# Nanobody substitutions against a DUF7455 domain-containing protein

Target, from Actinomycetes: MTTTASPDLTASALTAADRCDACGAQGYVRVLMDAGELIFCAHHARKHAETIDRVATHVHDETSKLYEPESAEA

Starting nanobody, numbered sequentially along the chain: QVQLQESGGGLVQTGGSLRLSCKASGRTSDIDDIAWSRQAPGKQREFVASIDWDDGTTYYSGSVKGRFTVSRDNAKETVYLQMNDLKPEDSAVYYCAAFVDPDNSNRLSGFAYWGRGTQVTVSS

This is the structural model for those sequences.
């Protein structure tokens, strides 16, 4: 059942203000856990991938934004 | 299991310096990274600085780069945050956190282990 407006997917979206909890770089992965949330850059998300897979209740992954098949990464 | 204990916080004037300590105990061989974060009242927790536990690579937020230095004393299993040129906006509770490898230890609890925090207050 939907409301009168489209679901607001930006509630989970990451911006430049969202910083990796391990290094402070721009965050591309948001990890939700019962205890709270963590944000990781692509590097630290890969470094901790197995742990994230085991502990997260939800993972919001925007790392695809680092790749553009039509042009080189700017 | 990893336990973290912060110390070294306090009251300091603008332009002053403090050194925070984060002592790790327990299964410290499981640690991949130690990070300092801070949280001021009514604000989200923000990353401050971190150090890779194995190779010593350091990272800093833009707001503290050039003023704060993170370092590690392997003999004492302690990470330090040297904070110079402190400003009122640096006032917060500072937490250290350890990110651990799940294959070695983390089956029993979470991914990140947090200390209790230490208060830093910078007066103008």
């Amino acid at each position: 059942m939907t409301t009168t407006a489209s679901p607001d997917l930006t509630a989970s979206a990451l911006t430049a203000a969202d910083r990796c909890d391990a290094c402070g770089a721009q965050g591309y992965v948001r990890v939700l856990m019962d205890a709270g949330e963590l944000i990781f850059c692509a590097h630290h998300a890969r470094k901790h991938a197995e742990t994230i897979d085991r502990v997260a209740t939800h993972v919001h992954d925007e790392t695809s934004k680092l790749y553009e098949p039509e042009s080189a990464e700017a | 299991q990893v336990q973290l204990q912060e110390s070294g916080g306090g009251l300091v004037q603008t332009g002053g310096s403090l050194r925070l300590s984060c002592k790790a105990s327990g299964r410290t061989s499981d640690i991949d990274d130690i990070a300092w974060s801070r949280q001021a009242p009514g604000k989200q927790r923000e990353f401050v600085a971190s150090i890779d536990w194995d190779d010593g690579t350091t990272y800093y937020s833009g707001s503290v780069k050039g003023r704060f230095t993170v370092s590690r004393d392997n003999a004492k299993e302690t990470v330090y945050l040297q904070m110079n040129d402190l400003k009122p906006e640096d006032s917060a509770v500072y937490y250290c956190a350890a990110f651990v490898d799940p294959d070695n230890s983390n089956r029993l609890s979470g991914f990140a282990y947090w200390g209790r925090g230490t208060q830093v207050t910078v007066s103008s």

All structures and binding outcomes here are computational estimates, and none has been measured.

## D33→Y + Y59→I + D101→H

True or false: D33→Y + Y59→I + D101→H boosts the binder's affinity.

Prediction: False; affinity goes down. Binder D33 gives up a salt bridge to target K47 and a hydrogen bond to target H48, while binder Y59 no longer supplies a ring against target C23 and H44. No reliable pose emerges, and the starting design remains the current lead.

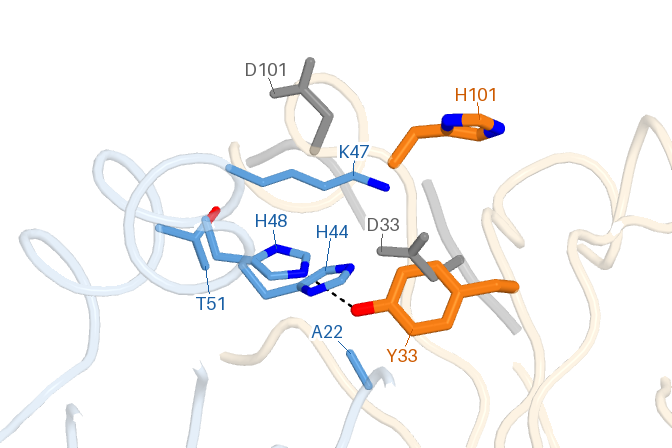
D33→Y and D101→H near target H44, K47, H48 and T51, with old side chains gray, new ones orange and target residues blue. In every panel, a dashed line is a polar contact in that particular model; the text counts only contacts that most of the models share.

## Y59→R + V100→I

Is Y59→R + V100→I harmful or helpful to the complex?

Prediction: Neither; roughly neutral, so the lead stays. Arginine keeps the contact with target C23 but loses H44, and isoleucine only grazes the target, as valine did. New contacts from binder P102 and S105 may compensate.

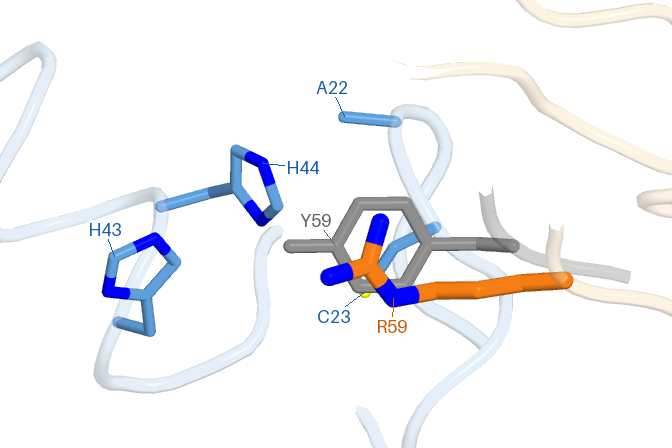
Y59→R near target C23, H43 and H44.

## D32→L + N104→P + F111→L

Does D32→L + N104→P + F111→L bind better, worse or the same?

Prediction: Better, and this candidate becomes the current lead. Binder L32, in CDR1, rests against target K47 as well as H48. In CDR3, binder L111 keeps the hydrophobic target residues L38 and F40, trading I52 and V55 for M33, while binder P104 skims target R54. Leucine may suit these nonpolar surfaces, but no substitution can be credited alone.

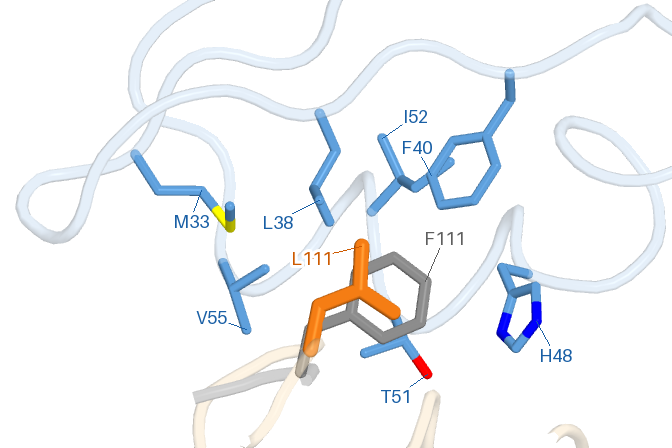
F111→L among target M33, L38, F40, I52 and V55.

## D33→R + P104→I + S109→P

Which way does D33→R + P104→I + S109→P shift affinity?

Prediction: Sharply downward, with no dependable pose. Arginine puts a positive charge where aspartate paired with target K47, so repulsion is a plausible cause. The other two positions make only marginal contact in the lead.

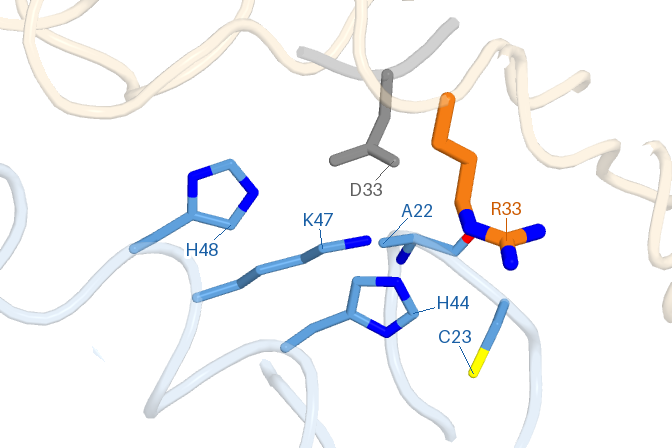
D33→R near target H44, K47 and H48.

## L32→E + P104→D + A112→P

Can I order L32→E + P104→D + A112→P without worrying about losing binding?

Prediction: No, binding likely drops. Binder E32 touches target K47 without forming a salt bridge and loses H48. Binder P112 still meets target L38, but packing against target H44, H48 and T51 is lost elsewhere, suggesting a looser fit along the helices.

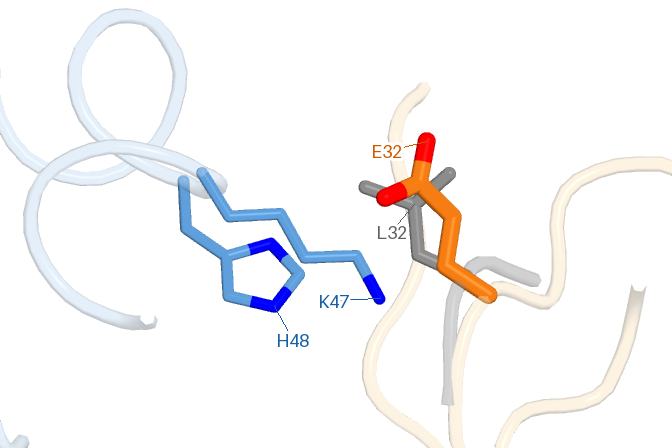
L32→E beside target K47 and H48.

## A35→Y + P102→Y

Is A35→Y + P102→Y a favourable change for binding?

Prediction: No, strongly unfavourable, with no trustworthy pose. Binder A35 lies just beside target D21, where tyrosine may not fit. Replacing binder P102 also removes a rigid residue that leans on target T51 and hydrogen-bonds through its backbone to target R54.

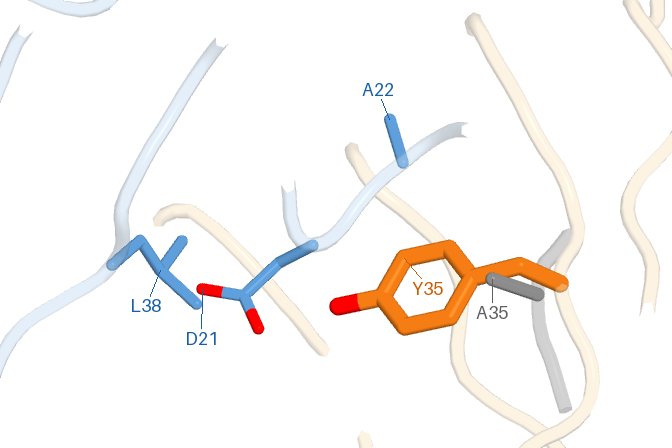
A35→Y near target D21, A22 and L38.

## Y59→I + F99→L + V100→W

True or false: Y59→I + F99→L + V100→W boosts affinity.

Prediction: False; affinity falls steeply, and the binder's placement is uncertain. Two aromatic contacts go together: binder Y59 against target C23 and H44, and binder F99 against target D21, A22, L38 and F40. Smaller side chains may leave gaps, while tryptophan may crowd target H48.

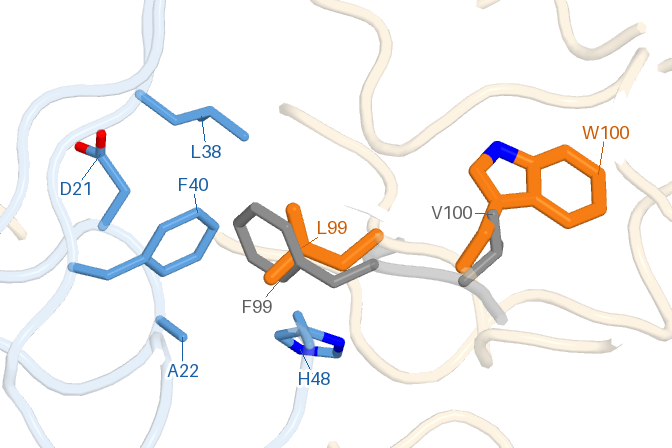
F99→L and V100→W near target A22, L38, F40 and H48.

## V100→A + R107→E

Does V100→A + R107→E help or harm the complex?

Prediction: Neither; the effect is about neutral, and the lead is unchanged. Alanine brushes target H48 and T51 just as valine does. Binder position 107 has no stable contact with either charge, which may explain the tolerance.

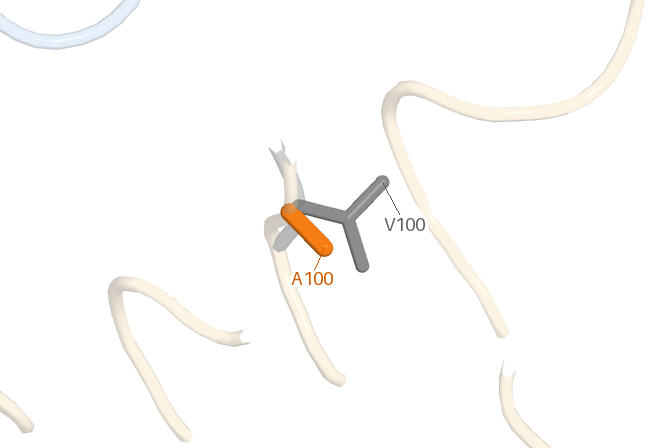
V100→A, with no target residue close enough to show.

## S50→M + V100→S

Is S50→M + V100→S better, worse or the same as the current lead?

Prediction: Much worse, with no credible pose. Binder S50, in CDR2, hydrogen-bonds to the backbone of target A22, and methionine is bulkier and lacks the hydroxyl. Since position 100 has tolerated isoleucine and alanine, S50→M is the likelier culprit.

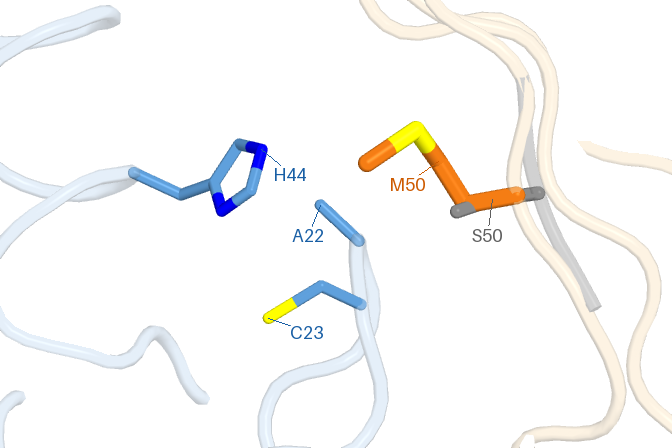
S50→M, overlaid on the earlier design's pose, near target A22, C23 and H44.

## D33→V + P102→S

In which direction does D33→V + P102→S move affinity?

Prediction: Far downward, without a settled pose. Valine cannot reproduce aspartate's polar bonds to target K47 and H48, and serine may loosen the CDR3 segment beside target T51 and R54.

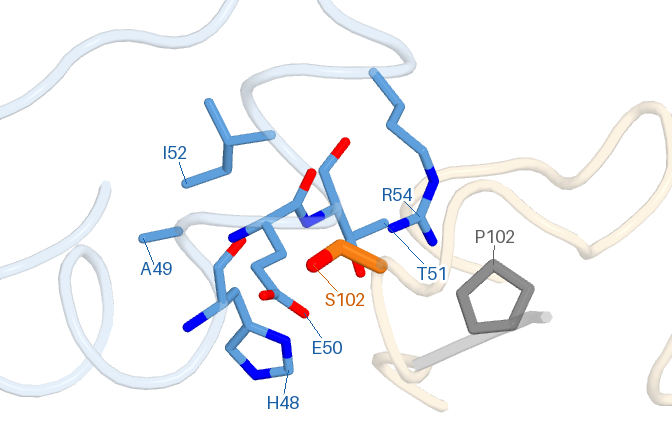
P102→S, overlaid on the earlier design's pose, near target E50, T51 and R54.

## D33→G + S109→A + L111→W

Can I order D33→G + S109→A + L111→W and expect to keep binding?

Prediction: No, binding likely drops a long way, and no convincing pose forms. Glycine removes the charge that pairs with target K47. Tryptophan may also overfill the space by target L38 and F40, which accommodates phenylalanine or leucine.

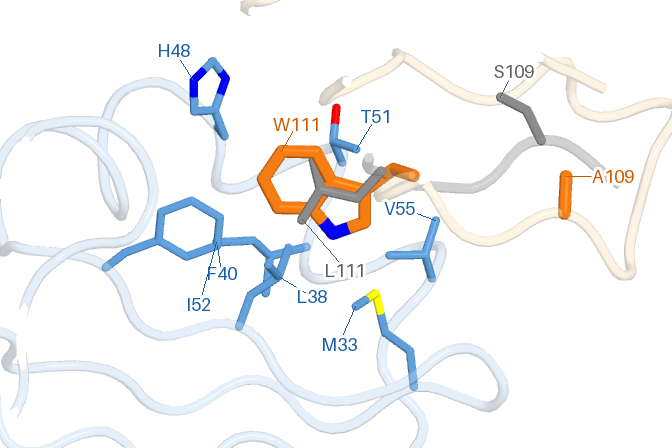
L111→W and S109→A near target L38, F40, T51 and V55.

## D33→L + A112→S

Would D33→L + A112→S favour binding?

Prediction: No, it is very unfavourable and leaves the pose unresolved. Leucine resembles aspartate in size but cannot form a salt bridge with target K47. Serine meanwhile puts a polar group where alanine meets hydrophobic target L38.

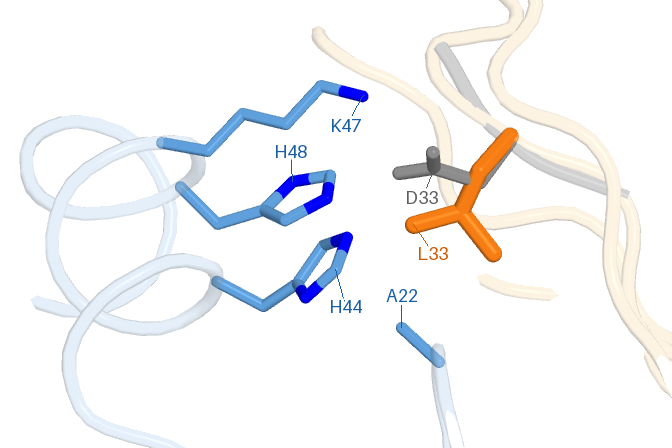
D33→L, overlaid on the earlier design's pose, near target K47 and H48.

## Y59→G + D103→P

True or false: Y59→G + D103→P raises affinity.

Prediction: False; affinity plunges, with no reliable pose. Glycine leaves nothing to cover target C23, which tyrosine and arginine both reach. Proline may also distort CDR3 near target R54.

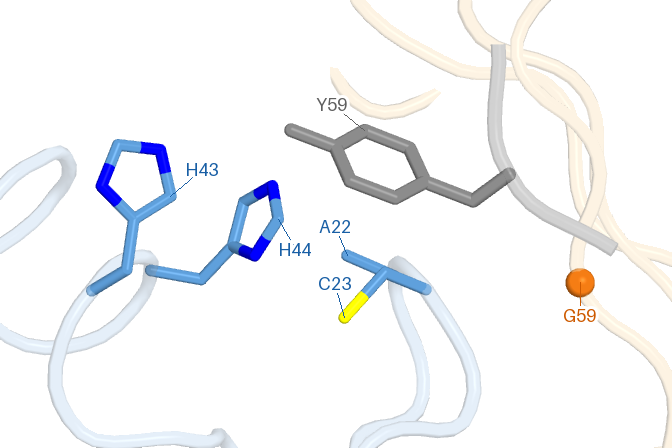
Y59→G near target C23, H43 and H44.

## D101→G + G110→K

Is D101→G + G110→K harmful or helpful?

Prediction: Helpful, making this candidate the current lead. Binder D101 hydrogen-bonds to target T51 but sits near negatively charged target E50, so glycine plausibly relieves repulsion. The backbone of binder V100 now bonds to T51, and binder P102 shifts from T51 and R54 to E50. Binder K110 only skims target T51 and V55, though its contribution cannot be separated.

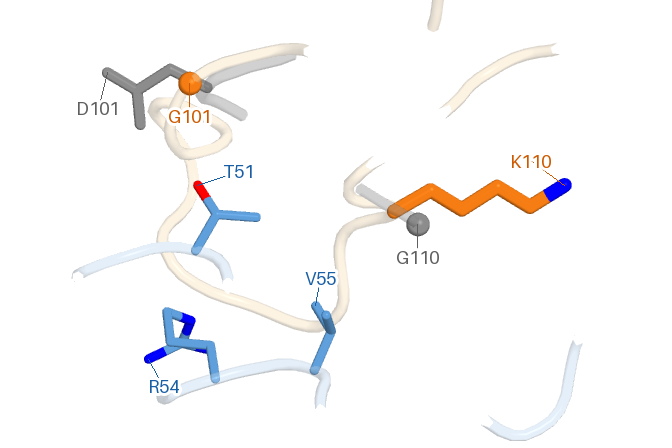
D101→G and G110→K near target T51, R54 and V55.

## D33→L + N106→R

Does D33→L + N106→R leave binding better, worse or the same?

Prediction: Worse. Binder L33 touches target A22 instead of bonding to K47 and H48, and binder position 106 loses its backbone hydrogen bond to target R54. Backbone bonds from binder L32 to target K47 and binder V100 to target T51 also disappear.

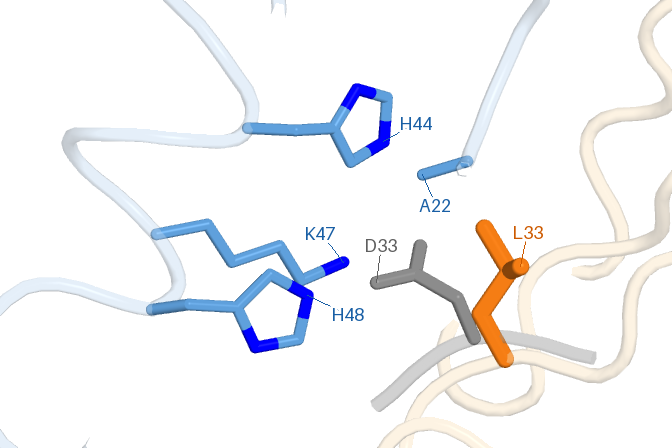
D33→L near target A22, K47 and H48.

## D33→Y + Y59→G

Which way does affinity go with D33→Y + Y59→G?

Prediction: Steeply downward, with no clear pose. The candidate removes both the charge facing target K47 and the ring against target C23 and H44, and the new tyrosine apparently replaces neither.

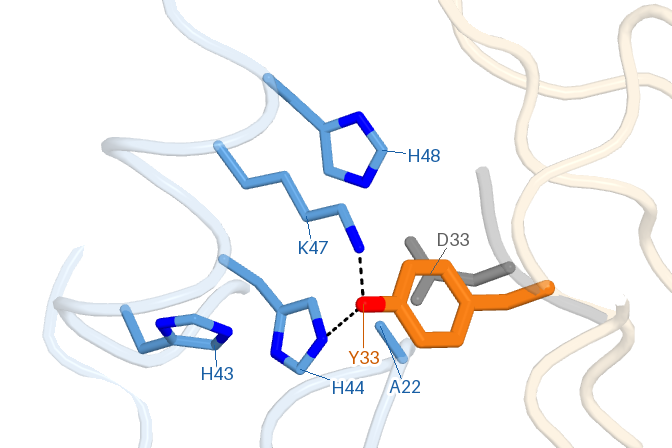
D33→Y near target H44, K47 and H48.

## D103→G + R107→E

Can I order D103→G + R107→E without risking binding?

Prediction: Yes, binding should improve, and this becomes the current lead. Binder position 103 has no lasting contact before or after, and position 107 only grazes target R54. Binder L108, however, now settles against target T51 and R54, while binder L111 exchanges target M33 and H48 for I52. Glycine may let the loop rearrange, and glutamate may suit positive R54, although R107→E brought no predicted gain earlier with V100→A.

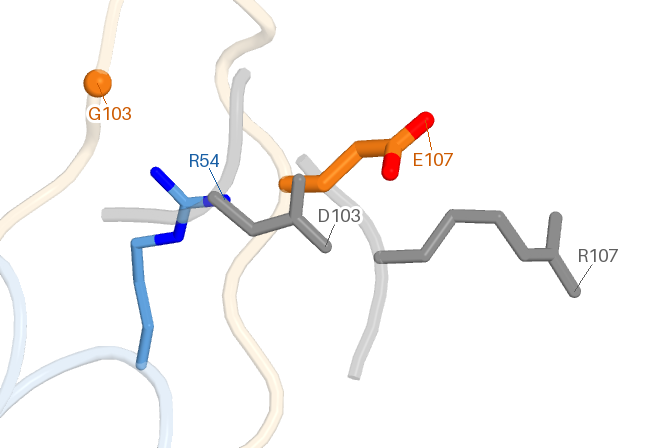
R107→E and D103→G near target R54, with the old binder overlaid on the new pose.

## The best design and what the target wants

The best design carries D32→L + D101→G + D103→G + N104→P + R107→E + G110→K + F111→L. It is predicted to bind far better than the start, with moderate confidence in its interface.

Final sequence: QVQLQESGGGLVQTGGSLRLSCKASGRTSDILDIAWSRQAPGKQREFVASIDWDDGTTYYSGSVKGRFTVSRDNAKETVYLQMNDLKPEDSAVYYCAAFVGPGPSNELSKLAYWGRGTQVTVSS

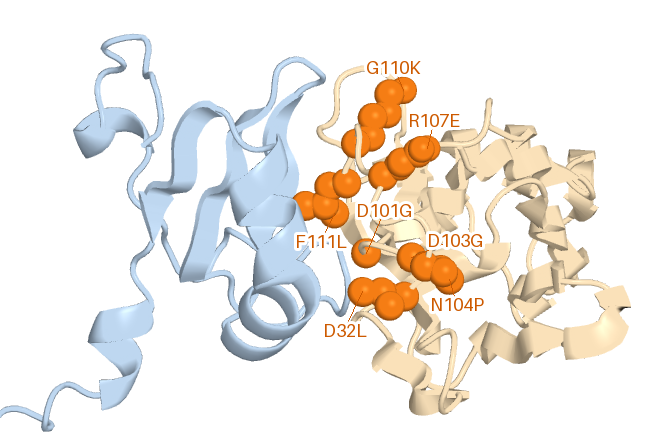
The final complex, with the target pale blue, the binder pale orange and side chains that differ from the start as orange spheres.

The predictions favour keeping binder D33 and D52 paired with target K47, and framework R45 with target D21. Every candidate replacing D33 fares worse, though always alongside other substitutions. Around the target's D21–G24 loop, they favour aromatic binder F47, Y59 and F99 and the small, hydrogen-bonding S50; arginine also appears tolerable at 59.

Along the helices, the favoured binder has L32 against target K47 and H48, P102 against target E50, and L108 against target T51 and R54, with hydrogen bonds from binder V100 and N106. Binder L111 covers hydrophobic target L38, F40 and I52.

The predictions suggest avoiding negative charge near target E50, loss of the acid at binder position 33, glycine at 59, and added bulk at 35, 50 or tryptophan at 111, with the caveat that each inference comes from combined substitutions.